Client: The target is a PDZ domain of human Na(+)/H(+) exchange regulatory cofactor NHE-RF3: ECKLSKQEGQNYGFFLRIEKDTEGHLVRVVEKCSPAEKAGLQDGDRVLRINGVFVDKEEHMQVVDLVRKSGNSVTLLVLDGD

The starting antibody Fv is: VH: QVQLVQSGAEVKKPGASVKVSCKAFGYDFIFGFIHWVRQAPGQGLEWVGWISISSGETNYAQKFQGRVTMTRDTSISTAYMELSRLRSDDTAVYYCARLIDLMPAMDIWGQGTMVTVSS VL: DIQMTQSPSSVSASVGDRVTIACRASEDIIDYLNWYQQRPGKAPQLLIYAASDLHSGVPSRFSGSGSGTDFTLTINSLQPEDFATYYCQQGDGYPWTFGGGTKLEIK

Predicted complex (target, then binder):
Amino acid sequence: ECKLSKQEGQNYGFFLRIEKDTEGHLVRVVEKCSPAEKAGLQDGDRVLRINGVFVDKEEHMQVVDLVRKSGNSVTLLVLDGD
Amino acid sequence: QVQLVQSGAEVKKPGASVKVSCKAFGYDFIFGFIHWVRQAPGQGLEWVGWISISSGETNYAQKFQGRVTMTRDTSISTAYMELSRLRSDDTAVYYCARLIDLMPAMDIWGQGTMVTVSS
Amino acid sequence: DIQMTQSPSSVSASVGDRVTIACRASEDIIDYLNWYQQRPGKAPQLLIYAASDLHSGVPSRFSGSGSGTDFTLTINSLQPEDFATYYCQQGDGYPWTFGGGTKLEIK
């Protein structure tokens, strides 16, 4: 479980992707010194829950919207997928 | 309120260098990427590369490798793109842009900087 | 490099018309296709990302569809402010590449 916190106007510093031949919503491009890196997110992590809500099978942009609607903090439950 | 403001137009001779600045307002500049895209007069858009603001890491399109240098100064919330050994076909408007958080799409663009290379 | 082919290169239309613009990628880019609008003398502005999702503040008359290699931008009931040039862009792999653009003109 990774708890991300950022300042207003700051980015979390990672991408959420869906990829061919891989299920789920993957964490990619984790920026050094970002809120994502500080929270322990790693490239290839698979996002299972956002603030306790199971998202593994949801549409990609609905998952992105859930992170954005969380404001300046979000809790991700991830599975090490690589 | 979030915006990127670029330096003014430049006129250069072939062989010279130009350094374009891109100052960020209304958000915490220290994290994220600044992308650079150019557009020759009457032509389409061409991606030049990006710089990670926090780490300083860069990624340049192969076409510009060896001629472009991207830097930043976090103390003044400013990114820079320098293009050397200018040719007439480098004449273009150069844009800086910021990505939407979480997605590879450019949601905030600077106003553009016209760089004209002529003898 | 992933090549983006955009058609038509220009289109003339009237206010109230429906316009469709096509964009094809040289390889599968899943849904990492963005659409930008550029008015004369202005910077591009993001309209649609992830093939079909409207950016904040974009009118609902704009819609995007497609996945894989074939994508479309549709503008329903054209308004005067929609006369501009439209670009697709793939964000799946570096270097990021753009279509050649489609200029939408008043008939």
């Amino acid at each position: 479980e990774c708890k991300l916190s950022k300042q207003e106007g700051q980015n979390y510093g990672f991408f959420l992707r869906i990829e061919k031949d891989t299920e789920g919503h993957l964490v990619r491009v984790v920026e050094k010194c970002s809120p994502a890196e500080k929270a322990g997110l790693q490239d290839g992590d698979r996002v299972l829950r956002i603030n306790g809500v199971f998202v593994d099978k949801e549409e990609h942009m609905q998952v992105v919207d859930l992170v954005r609607k969380s404001g300046n903090s979000v809790t991700l439950l991830v599975l090490d997928g690589d | 309120q979030v915006q990127l403001v670029q330096s003014g137009a430049e006129v250069k001779k072939p062989g010279a260098s130009v350094k374009v600045s891109c100052k960020a307002f209304g958000y915490d500049f220290i994290f994220g990427f600044i992308h650079w895209v150019r557009q020759a007069p009457g032509q389409g858009l061409e991606w030049v590369g990006w710089i990670s603001i926090s780490s300083g890491e860069t990624n340049y399109a192969q076409k510009f490798q060896g001629r472009v240098t991207m830097t930043r100064d976090t103390s003044i919330s400013t990114a820079y793109m320098e293009l050397s050994r200018l040719r007439s076909d480098d004449t273009a408007v150069y844009y800086c842009a910021r990505l939407i958080d979480l997605m590879p799409a450019m949601d905030i663009w600077g106003q553009g900087t016209m760089v004209t290379v002529s003898s | 490099d992933i090549q983006m082919t955009q058609s038509p290169s220009s289109v003339s239309a009237s206010v109230g018309d429906r316009v469709t613009i096509a964009c094809r990628a040289s390889e599968d880019i899943i849904d990492y296709l963005n659409w930008y609008q550029q008015r004369p003398g202005k910077a591009p502005q993001l309209l649609i990302y992830a093939a079909s999702d409207l950016h904040s503040g974009v009118p609902s008359r704009f819609s995007g569809s497609g996945s894989g290699t074939d994508f479309t931008l549709t503008i329903n009931s054209l308004q005067p402010e929609d006369f501009a040039t439209y670009y697709c862009q793939q964000g799946d792999g570096y270097p990021w590449t753009f279509g050649g653009g489609t200029k939408l003109e008043i008939k």

Consultant: Every structure and outcome here is a computed prediction, with no experiment behind it.

Client: Numbering sequentially along the heavy chain (HC) and light chain (LC), should valine in place of HC Ser54 be considered a gain-of-binding mutation?

Consultant: No, it is predicted to lose binding. Neither this CDR-H2 mutant nor the starting design can be placed reliably on the target, so contacts offer no explanation. The starting design remains the parent.

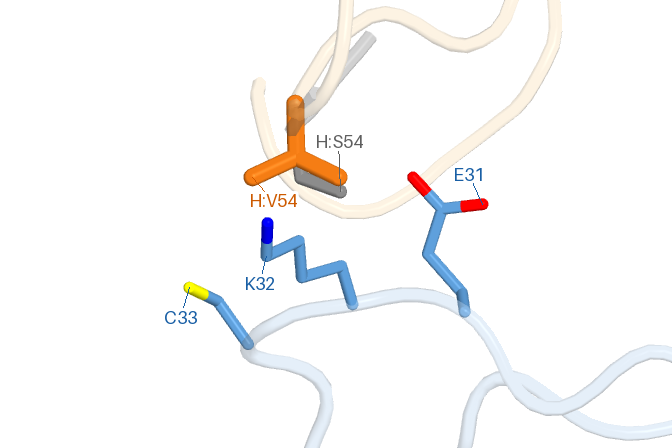
Valine in place of HC Ser54 near target Glu31, Lys32 and Cys33, with the old side chain gray, the new one orange and target residues blue. Here and below, any dashes link polar atoms that lie close in one sampled model; the description keeps to bonds found in a majority of the models.

Client: Does combining phenylalanine in place of HC Gly32, glycine in place of HC Ile100, leucine in place of LC Ile30 and isoleucine in place of LC Asp31 compromise binding?

Consultant: No, it's a predicted improvement and becomes the parent. A well-defined pose appears: HC Phe32 rests against target Asn11, HC Gly100 grazes target Phe15, LC Leu30 meets target Ile18 and Glu19, and LC Ile31 touches target Met61. The added nonpolar surface may help, but no single mutation can take the credit.

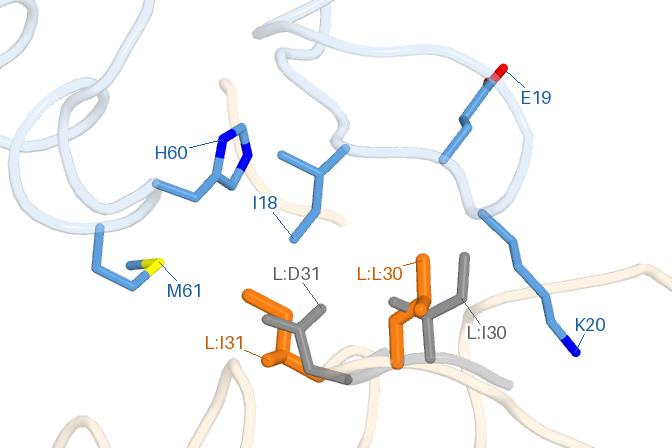
Leucine in place of LC Ile30 and isoleucine in place of LC Asp31, with target Ile18, Glu19 and Met61.

Client: Could histidine in place of HC Ser54 cost the binder some of its grip?

Consultant: No, the modelled grip stays about as before, and the parent is kept. Serine hydrogen-bonds to target Glu31, whereas histidine bonds to the backbone of target Lys32 and leans on that residue and neighbouring Cys33. The exchange appears even.

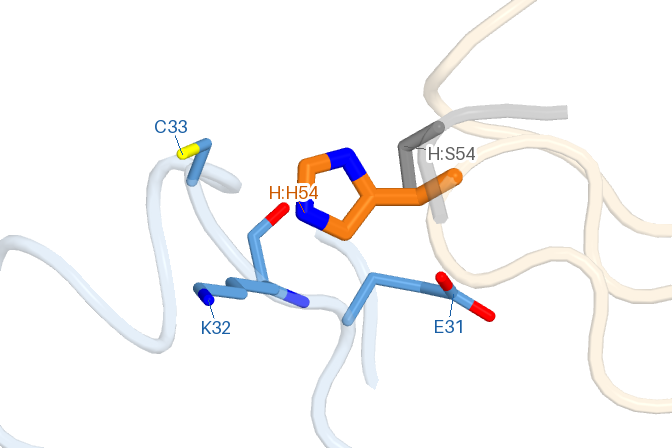
Histidine in place of HC Ser54, with target Glu31, Lys32 and Cys33.

Client: Is tyrosine in place of HC Phe32 better, worse or the same for binding?

Consultant: About the same in the prediction, so phenylalanine stays. Either CDR-H1 ring lies against target Asn11. Tyrosine adds hydrogen bonds to that residue and the target's Gly9 backbone, which may only repay the cost of taking its hydroxyl out of water.

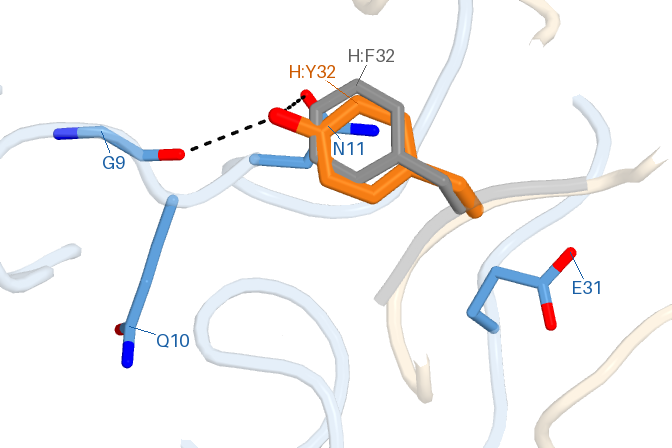
Tyrosine in place of HC Phe32, with target Gly9, Gln10 and Asn11.

Client: What is the expected affinity change with arginine in place of HC Phe32, glutamate in place of HC Asp101, serine in place of LC Asp28 and glutamine in place of LC His55?

Consultant: A large predicted decrease, so the parent stands. In the parent, HC Phe32 and HC Asp101 touch target Asn11, LC Asp28 forms a salt bridge with target Lys20, and LC His55 makes no lasting contact. The mutant has no dependable pose, and the mutations' effects cannot be separated.

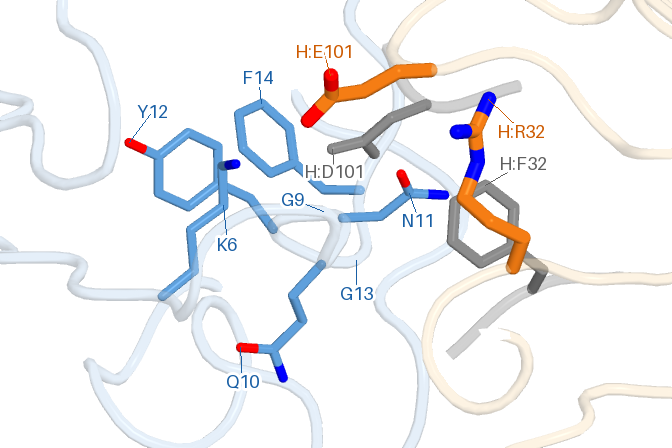
Glutamate in place of HC Asp101 and arginine in place of HC Phe32, with target Gly9 through Phe14.

Client: Any binding benefit from aspartate in place of HC Ser52, methionine in place of HC Asp101, glutamate in place of LC Ile31 and phenylalanine in place of LC Tyr32?

Consultant: None. The set is a major predicted liability and is dropped. It endangers the hydrogen bonds from HC Asp101 and LC Tyr32 to the target backbone at Tyr12 and Ile18, respectively, and puts acids where the parent meets target Glu31 and Met61. With the pose uncertain, any of these could matter.

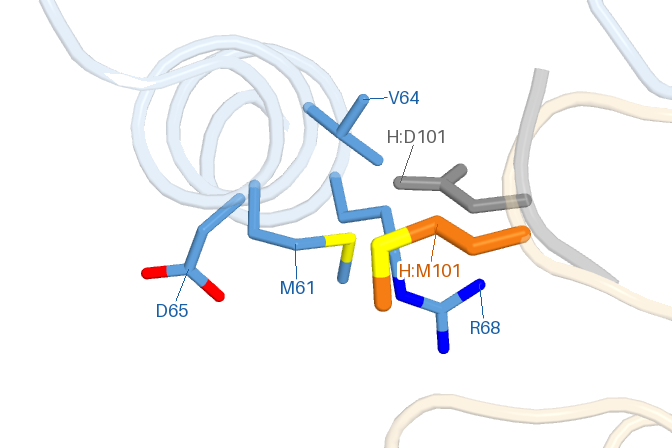
Methionine in place of HC Asp101, with the old binder overlaid on the new pose near target Met61, Val64, Asp65 and Arg68.

Client: Should proline in place of HC Leu102 count as a gain-of-binding mutation?

Consultant: No, it loses predicted binding, so leucine stays. This CDR-H3 leucine makes backbone-to-backbone hydrogen bonds with target Phe14 and Leu16, and nestles against the target's Phe14, Val64, Val67 and Arg68. Proline, which lacks a backbone NH, gives up the bond to target Phe14 and the contacts with target Val64 and Arg68. Its compact ring probably fits the pocket less well.

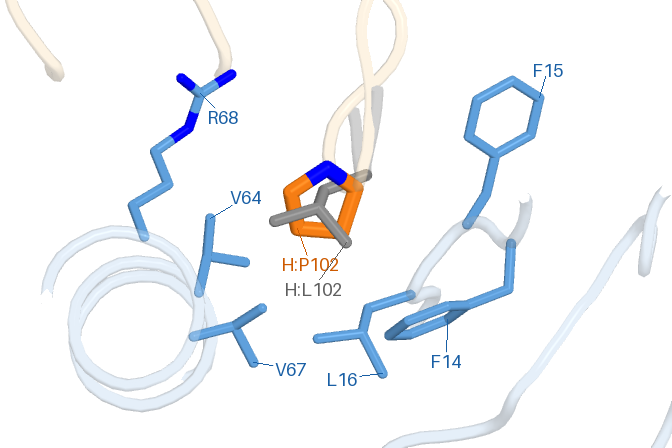
Proline in place of HC Leu102, with target Phe14, Leu16, Val64 and Val67.

Client: Does lysine in place of LC Asp92 compromise binding relative to the parent?

Consultant: Yes, severely in the prediction, and it is discarded. The CDR-L3 aspartate forms a salt bridge with Arg17 on a target strand. Lysine presumably turns that attraction into repulsion, and no reliable pose remains.

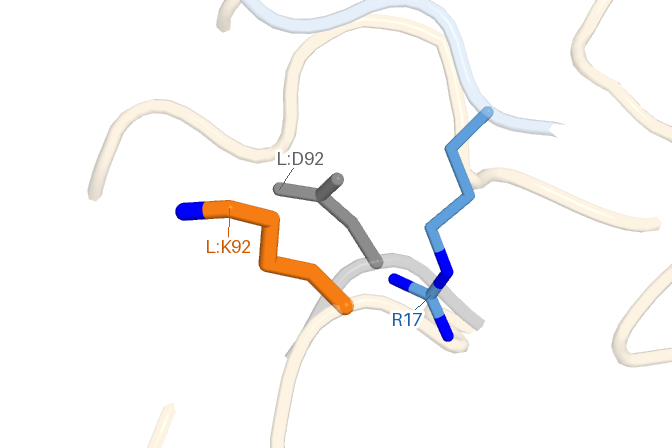
Lysine in place of LC Asp92, with target Arg17.

Client: Could glutamate in place of HC Met103 loosen the binder's grip?

Consultant: No, the computed grip is much as before, and the parent stays. Methionine lies against Met61 and Val64 on the target helix. Glutamate still touches target Val64 and hydrogen-bonds to target His60, perhaps offsetting the lost nonpolar contact.

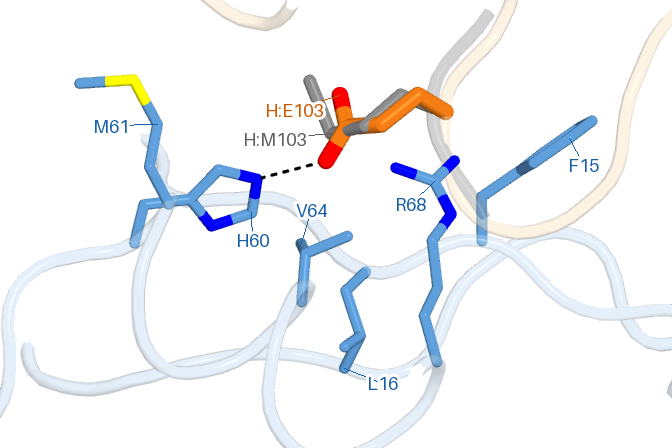
Glutamate in place of HC Met103, with target His60, Met61 and Val64.

Client: Is methionine in place of HC Asp101, on its own, better, worse or the same as the parent?

Consultant: Far worse for predicted binding, so it is not kept. Aspartate touches target Asn11 and hydrogen-bonds to the target's Tyr12 backbone, while the mutant has no settled pose. Backbone NH groups in such a loop can cradle a carboxylate, which methionine probably cannot replace.

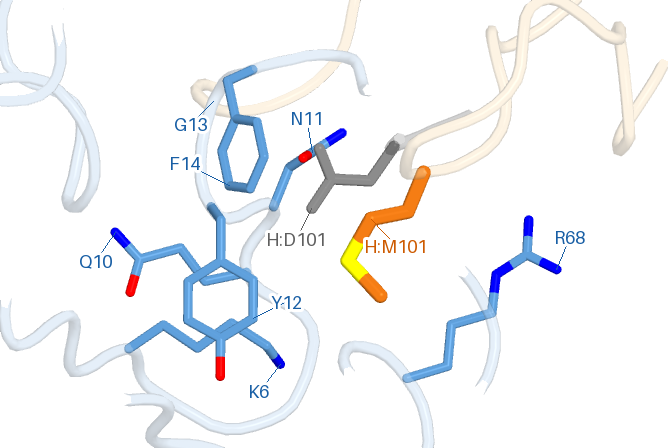
Methionine in place of HC Asp101, with target Gln10 through Phe14.

Client: What affinity change is expected for alanine in place of HC Ser54?

Consultant: None to speak of is predicted, so serine stays. Alanine gives up the hydrogen bond to target Glu31 but still touches that residue, suggesting the bond is dispensable.

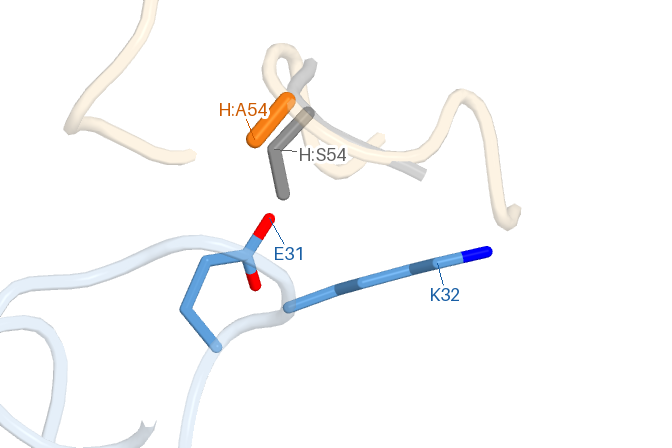
Alanine in place of HC Ser54, with target Glu31 and Lys32.

Client: Any binding benefit from lysine in place of HC Ser55, isoleucine in place of HC Asp101, tryptophan in place of LC Asp28 and phenylalanine in place of LC Ile31?

Consultant: None. Predicted binding falls sharply, and the parent stands. The mutant, whose pose is uncertain, lacks the acids that meet target Tyr12 and Lys20. It also adds positive charge where the parent brushes target Lys32, and bulk where it meets target Met61. Each one's share is unknown.

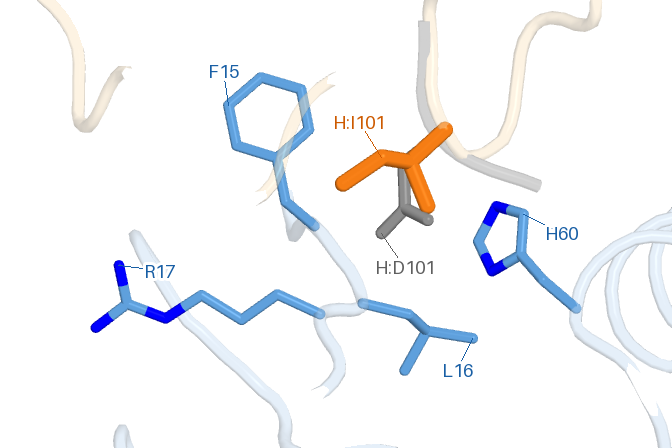
Isoleucine in place of HC Asp101, with the old binder overlaid on the new pose near target Phe15, Leu16, Arg17 and His60.

Client: Is a mutant with serine in place of HC Asp101, valine in place of HC Leu102, valine in place of LC Tyr32 and tryptophan in place of LC Asp92 a gain for binding?

Consultant: No, it is predicted to lose heavily and is dropped. The original HC pair holds the target's Asn11 loop and Phe14 pocket, and the LC pair holds target Arg17. Disturbing both patches plausibly explains why no convincing pose remains.

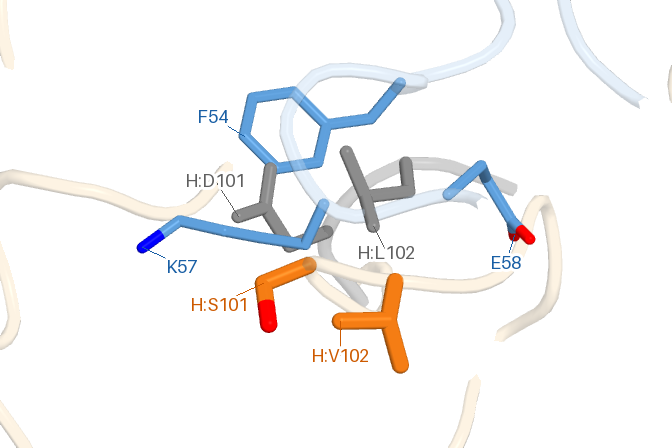
Serine in place of HC Asp101 and valine in place of HC Leu102, with the old binder overlaid on the new pose near target Phe54, Lys57 and Glu58.

Client: Does lysine in place of HC Phe31 compromise binding?

Consultant: Yes, modelled binding suffers greatly, so phenylalanine stays. This CDR-H1 residue rests against target Gln10 and Ser34, with its backbone hydrogen-bonded to target Asn11. The mutant cannot be placed reliably, perhaps because a flexible, charged chain is a poor substitute for a flat ring.

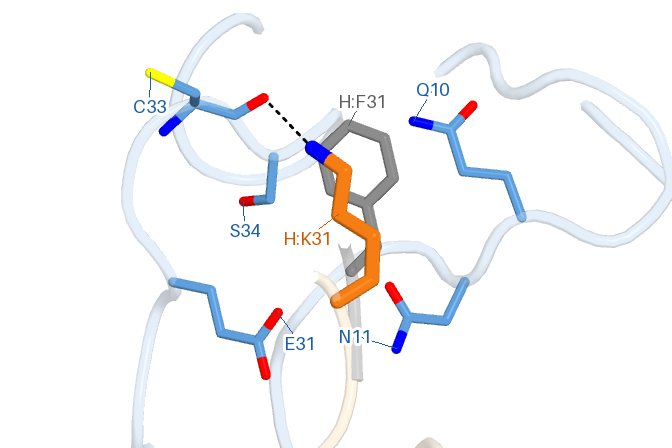
Lysine in place of HC Phe31, with target Gln10, Asn11 and Ser34.

Client: Could methionine in place of HC Leu102 cost some grip?

Consultant: Yes, the predicted grip loosens drastically, and leucine is retained. Leucine's seat between target Phe14 and the helix gives way to an uncertain pose. Since proline also falls short, the pocket seems to favor leucine's branched shape over nonpolar character alone.

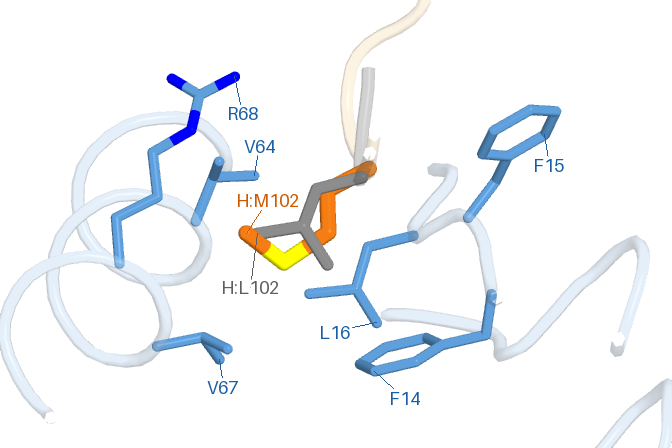
Methionine in place of HC Leu102, with target Phe14, Leu16, Val64 and Val67.

Client: Is glutamate in place of HC Asp101, by itself, better, worse or the same?

Consultant: Far better for predicted binding, and it becomes the parent. Glutamate still touches target Asn11, and its backbone hydrogen-bonds to target Arg68, while aspartate's bond to target Tyr12 disappears. HC Asp28 gains a backbone bond with target Gly9, and HC Phe31 reaches target Cys33 and Pro35, though HC Leu102 loses its bond to target Phe14 and its contact with target Arg68.

The longer acid may let the loops settle more comfortably, but these trades don't fully explain so large a gain. The earlier combination containing this glutamate probably suffers from its accompanying mutations.

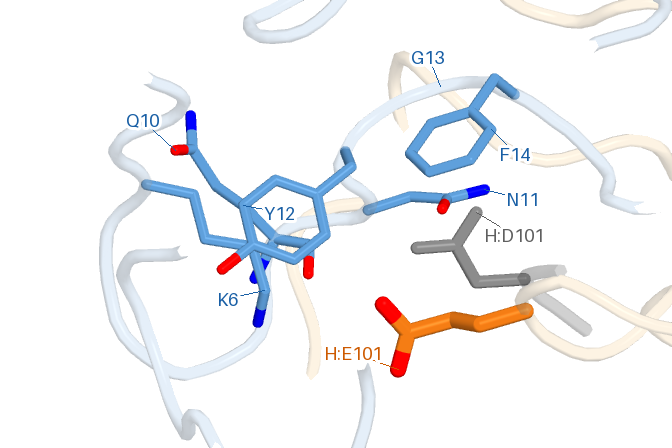
Glutamate in place of HC Asp101, with target Lys6 and Gln10 through Phe14.

Client: What is the expected affinity change for threonine in place of LC Asp53?

Consultant: A slight predicted increase, making this the parent. Both residues touch target Met61 from CDR-L2, and LC Ile31 loses its contact there. No new contact explains the gain, though an uncharged side chain may suit the methionine better.

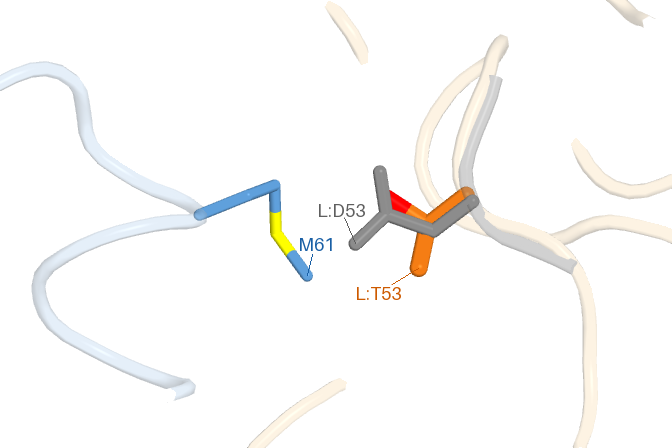
Threonine in place of LC Asp53, with target Met61.

Client: Which design is best overall?

Consultant: This last parent, with a confidently modelled interface and far better predicted binding than the start. It carries HC Phe32, HC Gly100, HC Glu101, LC Leu30, LC Ile31 and LC Thr53.

Its sequence is: VH: QVQLVQSGAEVKKPGASVKVSCKAFGYDFIFFFIHWVRQAPGQGLEWVGWISISSGETNYAQKFQGRVTMTRDTSISTAYMELSRLRSDDTAVYYCARLGELMPAMDIWGQGTMVTVSS VL: DIQMTQSPSSVSASVGDRVTIACRASEDILIYLNWYQQRPGKAPQLLIYAASTLHSGVPSRFSGSGSGTDFTLTINSLQPEDFATYYCQQGDGYPWTFGGGTKLEIK

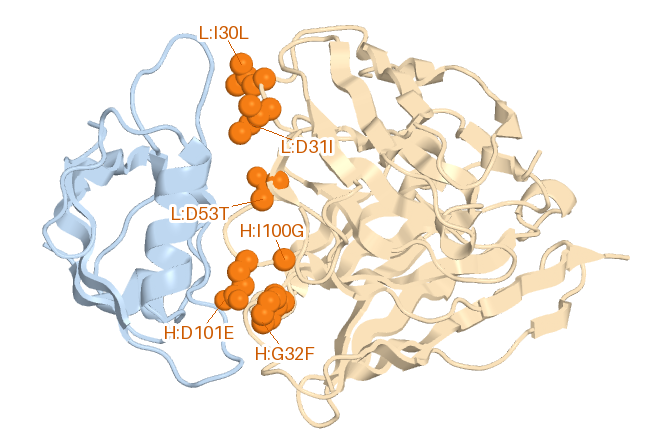
The whole final complex, with the target pale blue, the binder pale orange and side chains that differ from the start as orange spheres.

Client: What does this target want from a binder?

Consultant: The predictions favor an acid at HC 101, preferably glutamate, beside the target's Asn11 loop, followed by HC Leu102 pairing with the target's Leu16 backbone and filling the pocket of target Phe14, Val64 and Val67. On either side, they favor the ring of HC Phe31 against target Cys33 through Pro35, and the acid of LC Asp92 opposite target Arg17. Threonine at LC 53 adds a little.

HC Phe32, HC Gly100, LC Leu30 and LC Ile31 are supported only as a group. There is room for tyrosine at HC 32, glutamate at HC 103, and histidine or alanine at HC 54, although valine there fares worse in the starting design. The predictions argue against methionine at HC 101, proline or methionine at HC 102, and lysine at HC 31 or LC 92.